# A nanobody interface on a bacterial DUF3795 domain-containing protein

The surface covered by the nanobody spanned helices and loops of its target, a bacterial DUF3795 domain-containing protein, and mixed charged side chains with aromatic and aliphatic ones.

Target sequence: MEEKITLCGDNCLVCPRYNAKSDEELKKVAELWYRVGWRNTVVSNVEISCLGCSSHKQCTYRLVECIQEHNVNKCNQCRKYPCEKINHMLIRSEEYKRNCKIKCSHEEYSILEKAFFEKEINLAK

Starting nanobody sequence: QVQLVESGGGLVQAGGSLRLSCAASGFTVSYYQMRWYRQAPGKEREWVAAIDPGDGRTYYADSVKGRFTISRDNAKNTVYLQMNSLKPEDTAVYYCNVEIGYAHPIGRNYWGQGTQVTVSA

Predicted starting complex, target first:
Amino acid sequence: MEEKITLCGDNCLVCPRYNAKSDEELKKVAELWYRVGWRNTVVSNVEISCLGCSSHKQCTYRLVECIQEHNVNKCNQCRKYPCEKINHMLIRSEEYKRNCKIKCSHEEYSILEKAFFEKEINLAK
Amino acid sequence: QVQLVESGGGLVQAGGSLRLSCAASGFTVSYYQMRWYRQAPGKEREWVAAIDPGDGRTYYADSVKGRFTISRDNAKNTVYLQMNSLKPEDTAVYYCNVEIGYAHPIGRNYWGQGTQVTVSA
């Protein structure tokens, strides 16, 4: 209900995957994820469905174990923040952002930008 | 290599109990949301239960709340589904699942081979 910001700085409340409800909406998400290179095939509706969002949902960068190891609740509470891992994540995020600008319609990109490409702003909160 | 192997399925009478196991390799179960799904003949695969990374908060489909319990043993890298008060409607192949990289950049679902549960009247 409130903000659903993951440890990686993504916004689940506006994520098209989280908000897809019908089979047709799920198919569109699976096709979009394939087109932008986030999947190597158009996966099934079961595989693309999102069961819910958690601030501790593990992403590629393994931040759940990192916050446990550093005894913090989120990265901006860490003495090393912004650390090398976060900086590398943000650099790679810019690559994905550029790719999405090329492969998405303006409408699609606007949604993906709010969901996935405001990490630095979201992590600072 | 990420691998999930389910076991513990079988034939059981209504009202009975069964415990399913999902042995995981290639990743640490406590770092990911682990899930159970099931699929009855002629139906779509449906979600049953999940356990979150870290604190282990659990979630259940309405059809199984109060009857099924998901748990994990981190030392054995294994997830369990304790199924009590079983009904014929619980008859299905049960699958263990993990999604790694759930949204971005690259995500992939991993599934076990499934284990058959048959509940007789």
């Amino acid at each position: 209900m409130e903000e659903k910001i993951t440890l990686c700085g993504d916004n689940c409340l506006v994520c098209p995957r989280y908000n897809a409800k019908s089979d047709e909406e799920l198919k569109k998400v699976a096709e979009l994820w394939y087109r932008v290179g986030w999947r190597n095939t158009v996966v099934s509706n079961v595989e693309i469905s999102c069961l819910g969002c958690s601030s501790h949902k593990q992403c590629t960068y393994r931040l759940v174990e990192c916050i446990q190891e550093h005894n913090v609740n989120k990265c901006n509470q860490c003495r090393k923040y912004p650390c090398e891992k976060i900086n590398h994540m943000l650099i790679r995020s810019e690559e994905y952002k550029r790719n999405c600008k090329i492969k998405c319609s303006h409408e699609e990109y606007s949604i993906l930008e709010k969901a996935f490409f405001e990490k630095e702003i979201n992590l600072a909160k | 290599q990420v691998q999930l192997v389910e076991s513990g399925g079988g034939l059981v009478q209504a009202g009975g109990s069964l415990r399913l196991s999902c042995a995981a390799s290639g990743f640490t179960v406590s770092y990911y949301q682990m899930r159970w799904y099931r699929q009855a003949p002629g139906k779509e695969r449906e979600w049953v239960a999940a356990i979150d990374p870290g604190d282990g908060r659990t979630y259940y489909a309405d059809s199984v709340k109060g009857r099924f319990t998901i748990s994990r043993d981190n030392a054995k890298n294994t997830v369990y589904l304790q199924m009590n008060s079983l009904k014929p409607e619980d008859t299905a192949v049960y699958y263990c699942n993990v999604e790694i990289g759930y949204a971005h950049p690259i995500g992939r679902n991993y599934w076990g081979q499934g284990t058959q549960v048959t509940v007789s009247a």

Residues were numbered sequentially along each chain, without an antibody numbering scheme. Every structure and every effect on binding described here was computed, and none was measured.

## The nanobody's three binding loops

The starting nanobody could not be placed reliably on the target, so its residues had no assignable partners. The first design combined Gln33Tyr in CDR1 with Tyr102Asp and Gly107Asp in CDR3. Computed binding went down, and the placement stayed uncertain.

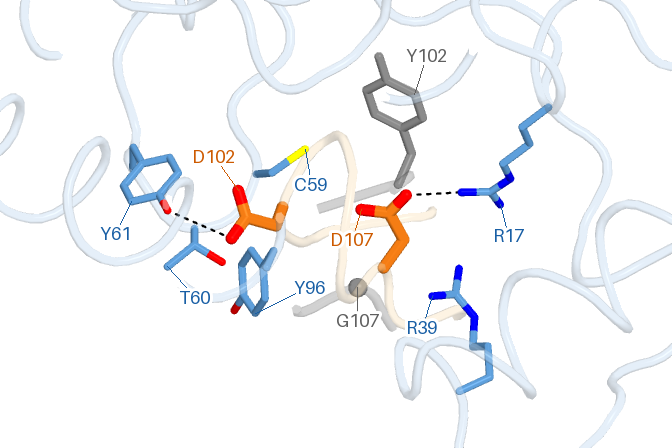
Tyr102Asp and Gly107Asp near target Arg17, Arg39 and Tyr61, with the old binder overlaid on the new pose, old side chains in gray, new ones in orange and target residues in blue. Here and below, any dashes link polar atoms that lie close in one sampled model; the text follows the consensus of the predictions, so the two can differ.

Tyr32Glu, Gly101Lys and Gly107Gln, again made in the starting sequence, put charged or polar groups into the same loops. The result was a predicted loss, with no dependable pose to explain it.

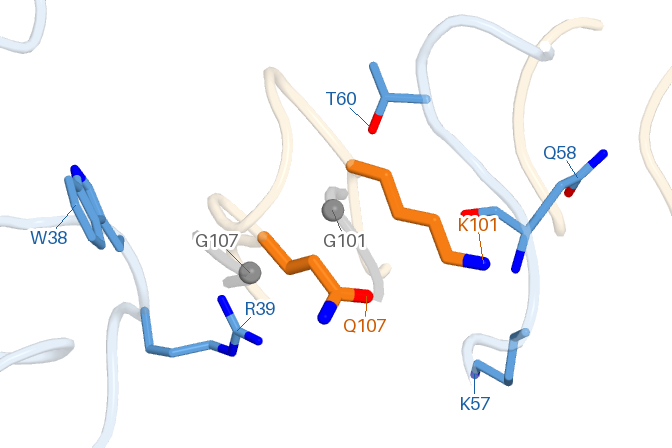
Overlay of Gly101Lys and Gly107Gln with target Trp38, Arg39 and Gln58.

Gly54Asp added a single carboxylate to CDR2. It lowered computed binding and left the orientation unresolved.

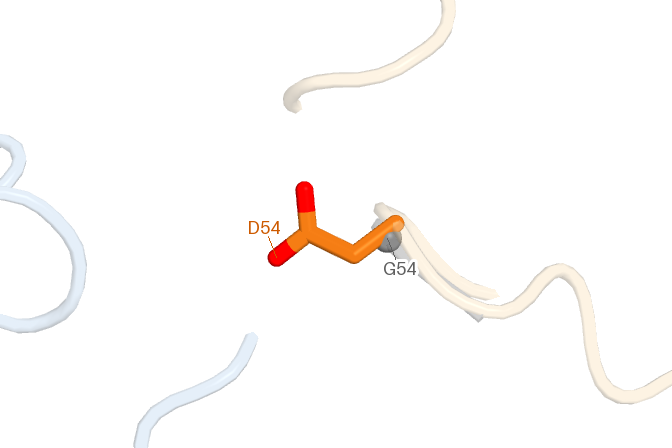
Overlay of Gly54Asp, with no target residue near enough to draw.

Glu99Arg reversed a charge at the base of CDR3. A predicted loss followed, again without interpretable contacts.

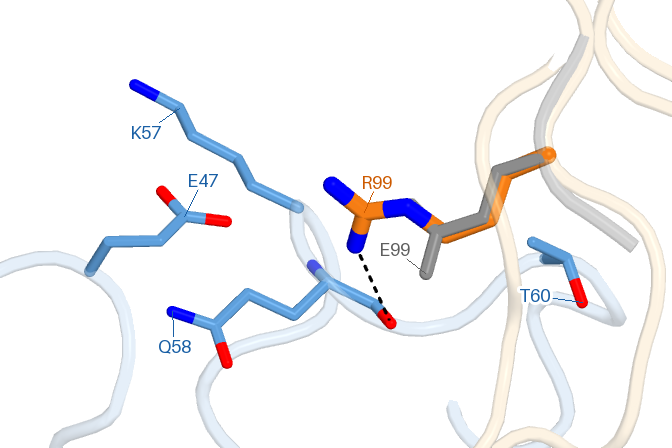
Overlay of Glu99Arg with target Glu47, Lys57 and Gln58.

Gly101Arg, His104Phe and Asn109Lys made CDR3 more basic and replaced a polar ring with a nonpolar one. Computed binding fell, and no firm placement emerged.

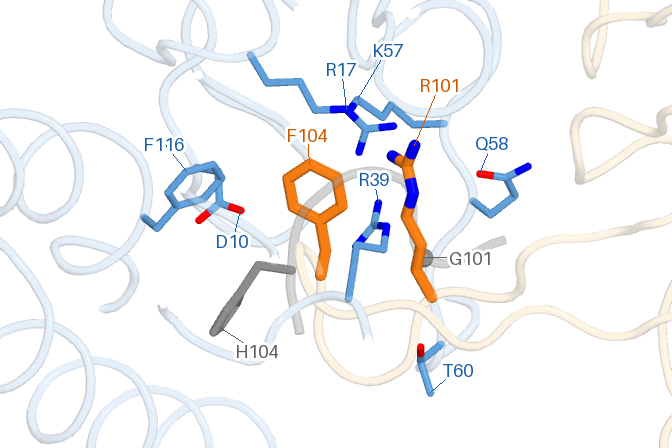
His104Phe and Gly101Arg with target Asp10, Gln58 and Phe116.

The next design joined Arg35Tyr in CDR1 to His104Ala and Asn109Tyr in CDR3. This was also a predicted loss, in a model too uncertain to show why.

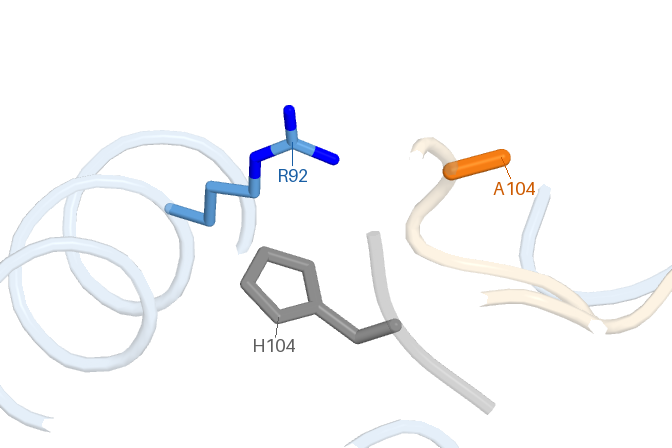
Overlay of His104Ala with target Arg92.

Tyr32Phe removed a hydroxyl, Pro105Val released a backbone constraint, and Asn109Asp added an acid. Together they reduced computed binding without settling the pose.

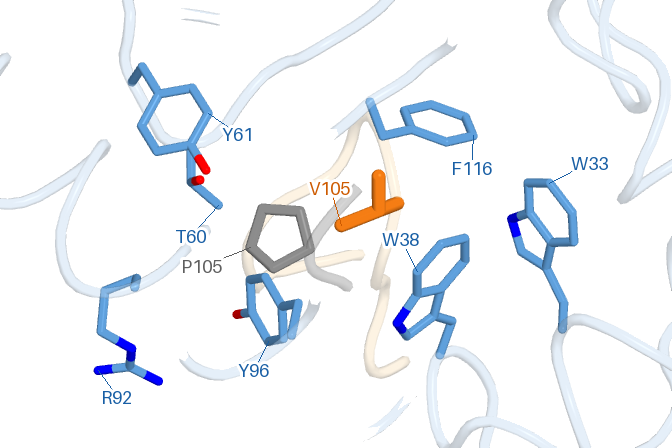
Pro105Val with target Trp38, Tyr96 and Phe116.

Tyr31Arg, Asp52Tyr and Pro105Ile altered all three loops at once. The predicted loss that followed could not be traced to any one swap or contact.

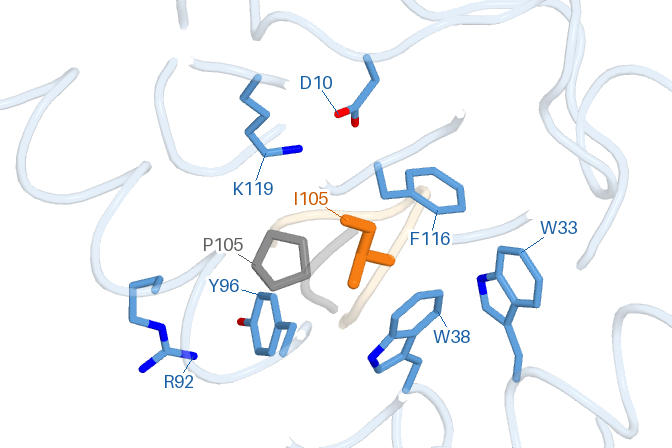
Pro105Ile with target Trp33, Trp38 and Phe116.

Asp52Tyr was then combined with Glu99Asp, which shortened an acidic side chain, and Asn109Arg. Computed binding dropped, and the starting nanobody, still without a reliable pose, remained the best design so far.

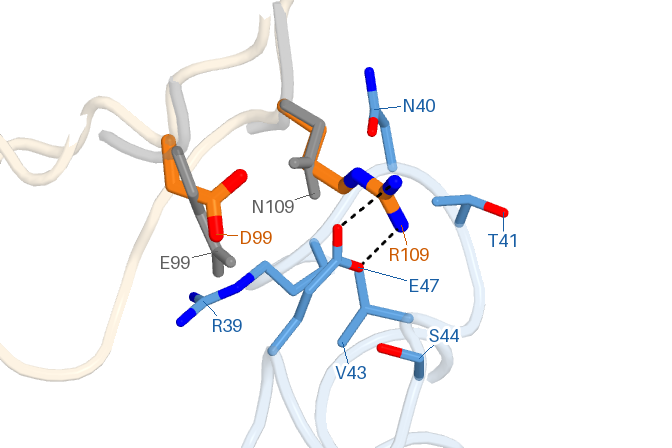
Overlay of Asn109Arg and Glu99Asp with target Arg39, Val43 and Glu47.

## The middle of CDR3

Ala103Asp replaced a methyl side chain, whose surroundings were unknown, with a short acidic one. This single swap gave a predicted gain and was carried forward. The nanobody now took a well-defined position, in which its Asp103 formed a salt bridge with target Arg92, hydrogen-bonded to target Tyr61 and Tyr96, and rested against Tyr96. A positive charge flanked by tyrosine hydroxyls suits a carboxylate, whereas an alanine side chain can make none of these polar bonds. The aspartate therefore probably anchored the loop.

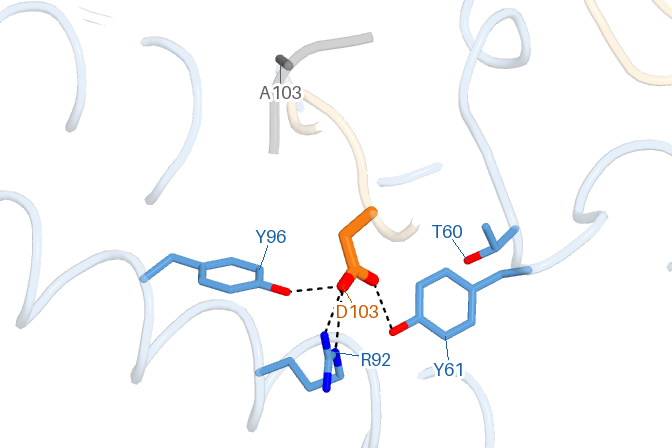
Overlay of Ala103Asp with target Tyr61, Arg92 and Tyr96.

## The target surface from His56 to Glu65

In the Asp103 design, nanobody Tyr31 lay against target Glu65, and Tyr31Arg was tried there alone. Computed binding went down, and the swap was set aside. An arginine beside a glutamate might seem favorable, but the pose became uncertain, leaving no contacts to account for the result.

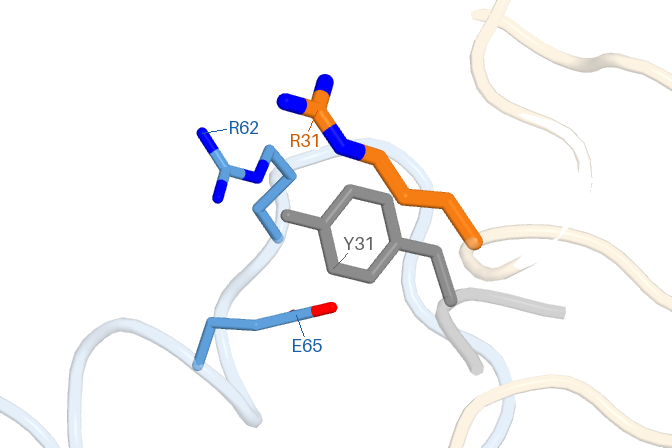
Tyr31Arg with target Arg62 and Glu65.

Tyr31Arg was next combined with Gly54Tyr and Gly101Arg in the same Asp103 background. While Tyr31 touched target Glu65, Gly54 had no consistent partner and Gly101 only grazed target Gln58 and Thr60. The predicted gain was large, and all three swaps entered the best design so far.

Nanobody Arg31 formed a salt bridge with target Glu65 and lay along target Arg62 despite their like charges. The new Tyr54 ring met target His56, Val64 and Glu65. Nanobody Arg101 pressed against and hydrogen-bonded to target Gln58, although it also approached the target's positive Arg17 and Arg39. Elsewhere, nanobody Pro53 reached target Lys57 and nanobody Arg108 reached target Asn40, while Tyr102 lost a backbone hydrogen bond to target Thr60 and Pro105 parted from target Phe116.

Replacing glycines with large side chains plausibly filled enough empty interface to outweigh the repulsions. Since Tyr31Arg alone had been a predicted loss, the gain appeared to need at least one of the glycine swaps, but their contributions were not separated.

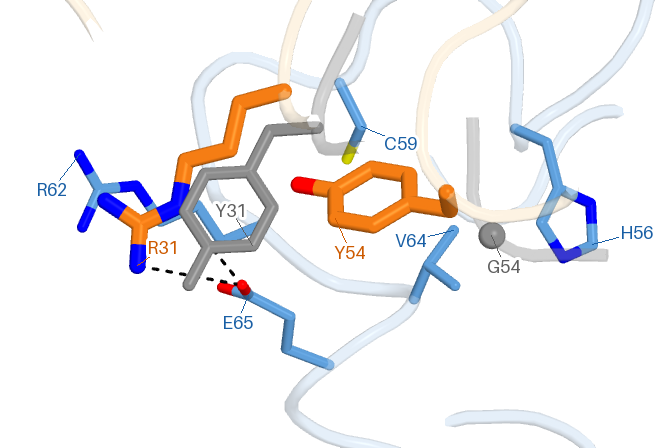
Tyr31Arg and Gly54Tyr with target His56, Arg62, Val64 and Glu65.

## The flanks of CDR3 and neighboring loops

Tyr32Ala, His104Tyr and Asn109His were introduced together. Nanobody Tyr32 had only brushed target Lys57, and Asn109 had rested on target Glu47. His104 had hydrogen-bonded to target Asp10, touched target Phe116 and made a backbone hydrogen bond to target Thr60. Computed binding went up, and the swaps were kept.

Ala32 had no lasting contact. Tyr104 preserved the interactions with target Phe116 and Thr60, but leaned on Asp10 without the hydrogen bond. His109 hydrogen-bonded to target Arg39 and nestled against target Arg39, Val43 and Glu47, while nanobody Arg35 gained a hydrogen bond to the backbone of target Ser49. An imidazole, able both to pack and to hydrogen-bond, may have suited the mixed surface facing position 109, though no design isolated its effect.

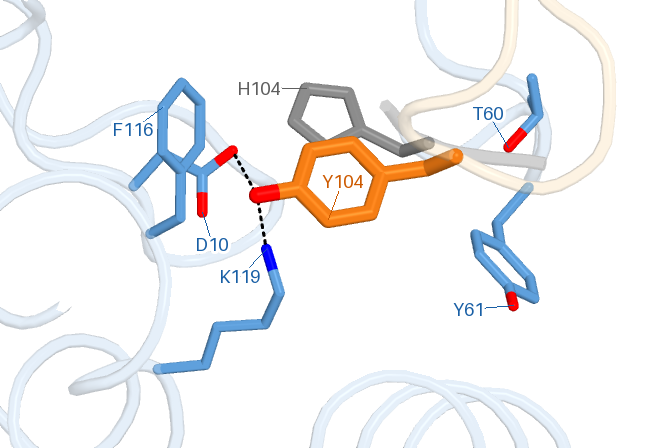
His104Tyr with target Asp10, Thr60 and Phe116.

Tyr59Phe, Ile100Tyr and Tyr102Met changed residues with little direct contact. Tyr59 had skimmed target Leu51, Tyr102 had skimmed target Thr60, and Ile100 had no regular partner. Computed binding fell sharply, and the swaps were discarded. Phe59 still only grazed target Leu51, Tyr100 found no partner, and Met102 gained a backbone hydrogen bond to target Thr60, while nanobody His109 lost its packing against target Arg39. These modest changes did not explain so large a loss. One or more of the original residues may have supported the shape of the loops.

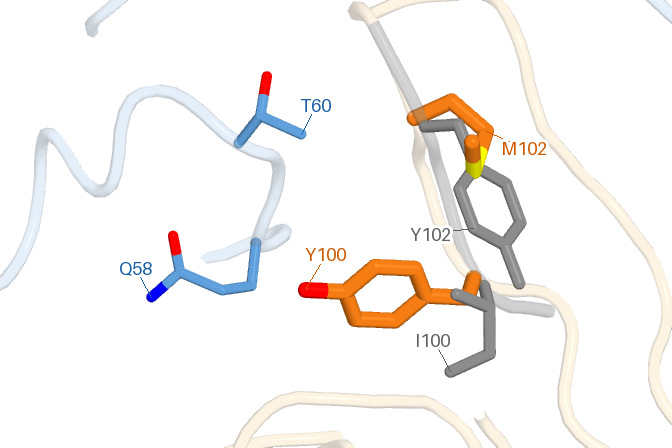
Tyr102Met and Ile100Tyr with target Gln58 and Thr60.

Pro53Met, Tyr104Ile and Arg108Pro were then made in the best design so far. There, Pro53 had touched target Lys57, Tyr104 had engaged target Asp10, Thr60 and Phe116, and Arg108 had lain against target Asn40. A large predicted loss resulted, and the nanobody could no longer be placed reliably. Losing the aromatic ring could have disrupted packing, and removing one proline while adding another could have reshaped the loops. None of the swaps was retained.

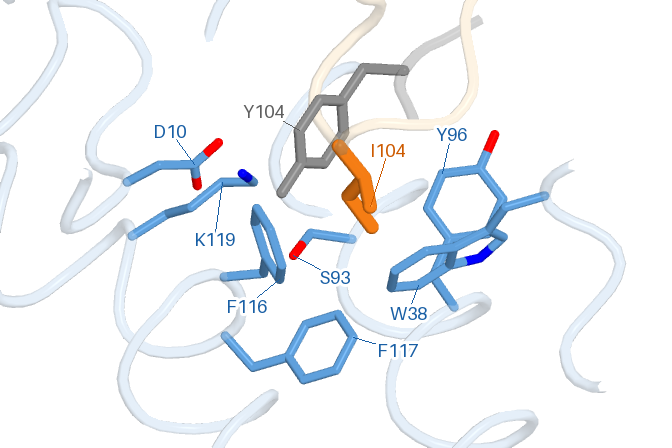
Tyr104Ile with target Asp10, Trp38, Tyr96 and Phe116.

## The target surface around Arg17 and Leu51

Arg35Met, Asp52Thr and Glu99Phe each replaced a charged nanobody residue with a neutral one. Arg35 had touched target Leu51 and hydrogen-bonded to the target's Ser49 backbone, close to the like charge of target Arg17. Asp52 had scarcely reached target Ser54, and Glu99 had formed salt bridges with target Arg17 and Arg39. Computed binding went down steeply, no dependable pose remained, and the design was dropped. Loss of the Glu99 salt bridges was a plausible cause, consistent with the earlier predicted loss for Glu99Arg alone, but the other swaps could also have contributed.

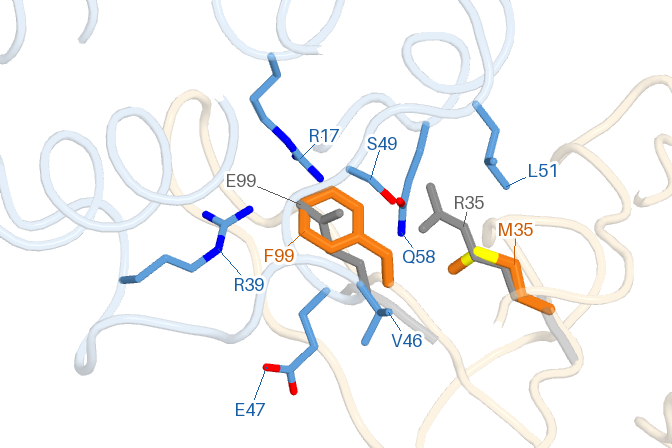
Glu99Phe and Arg35Met, overlaid on the earlier design's pose, with target Arg17, Arg39, Ser49 and Leu51.

## The interface as a whole

The best design overall carried Tyr31Arg, Tyr32Ala, Gly54Tyr, Gly101Arg, Ala103Asp, His104Tyr and Asn109His. It had a confidently modelled interface and a large predicted gain over the starting nanobody.

Final nanobody sequence: QVQLVESGGGLVQAGGSLRLSCAASGFTVSRAQMRWYRQAPGKEREWVAAIDPYDGRTYYADSVKGRFTISRDNAKNTVYLQMNSLKPEDTAVYYCNVEIRYDYPIGRHYWGQGTQVTVSA

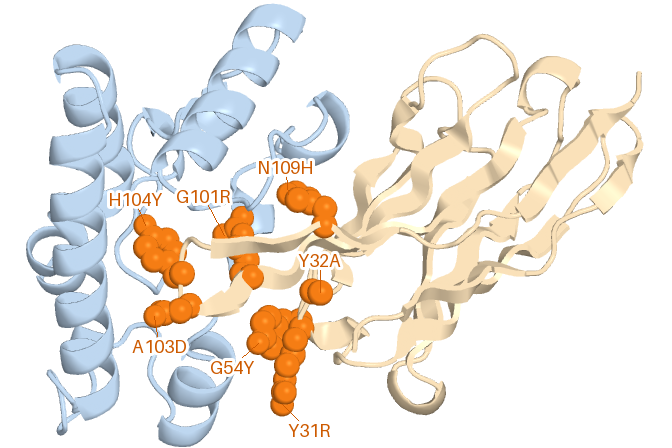
The final complex, with the target in pale blue, the nanobody in pale orange and side chains that differ from the start as orange spheres.

The predictions most clearly favored aspartate at nanobody position 103, facing target Tyr61, Arg92 and Tyr96, as this was the only gain traced to a single swap. They also supported keeping glutamate at 99, opposite target Arg17 and Arg39. In combination, they favored tyrosine at 54 and arginine at 31 around target Glu65 with arginine at 101 on target Gln58. A further favored set placed tyrosine at 104 against target Phe116 and histidine at 109 beside target Arg39.

Unchanged residues completed the modelled interface. The nanobody's Pro105, Ile106 and Gly107 met target Trp38, and its Asp55 paired with target Lys57. Its framework aromatics Tyr37, Trp47 and Trp111 covered the target's Val46, Glu47 and Leu51.

The predictions argued against introducing Arg31 alone, neutralizing positions 35, 52 and 99 together, or removing the ring at 104 while altering loop prolines. They also favored keeping nanobody Tyr59, Ile100 and Tyr102 as a set, since sparse contact with the target did not make these residues safe to replace.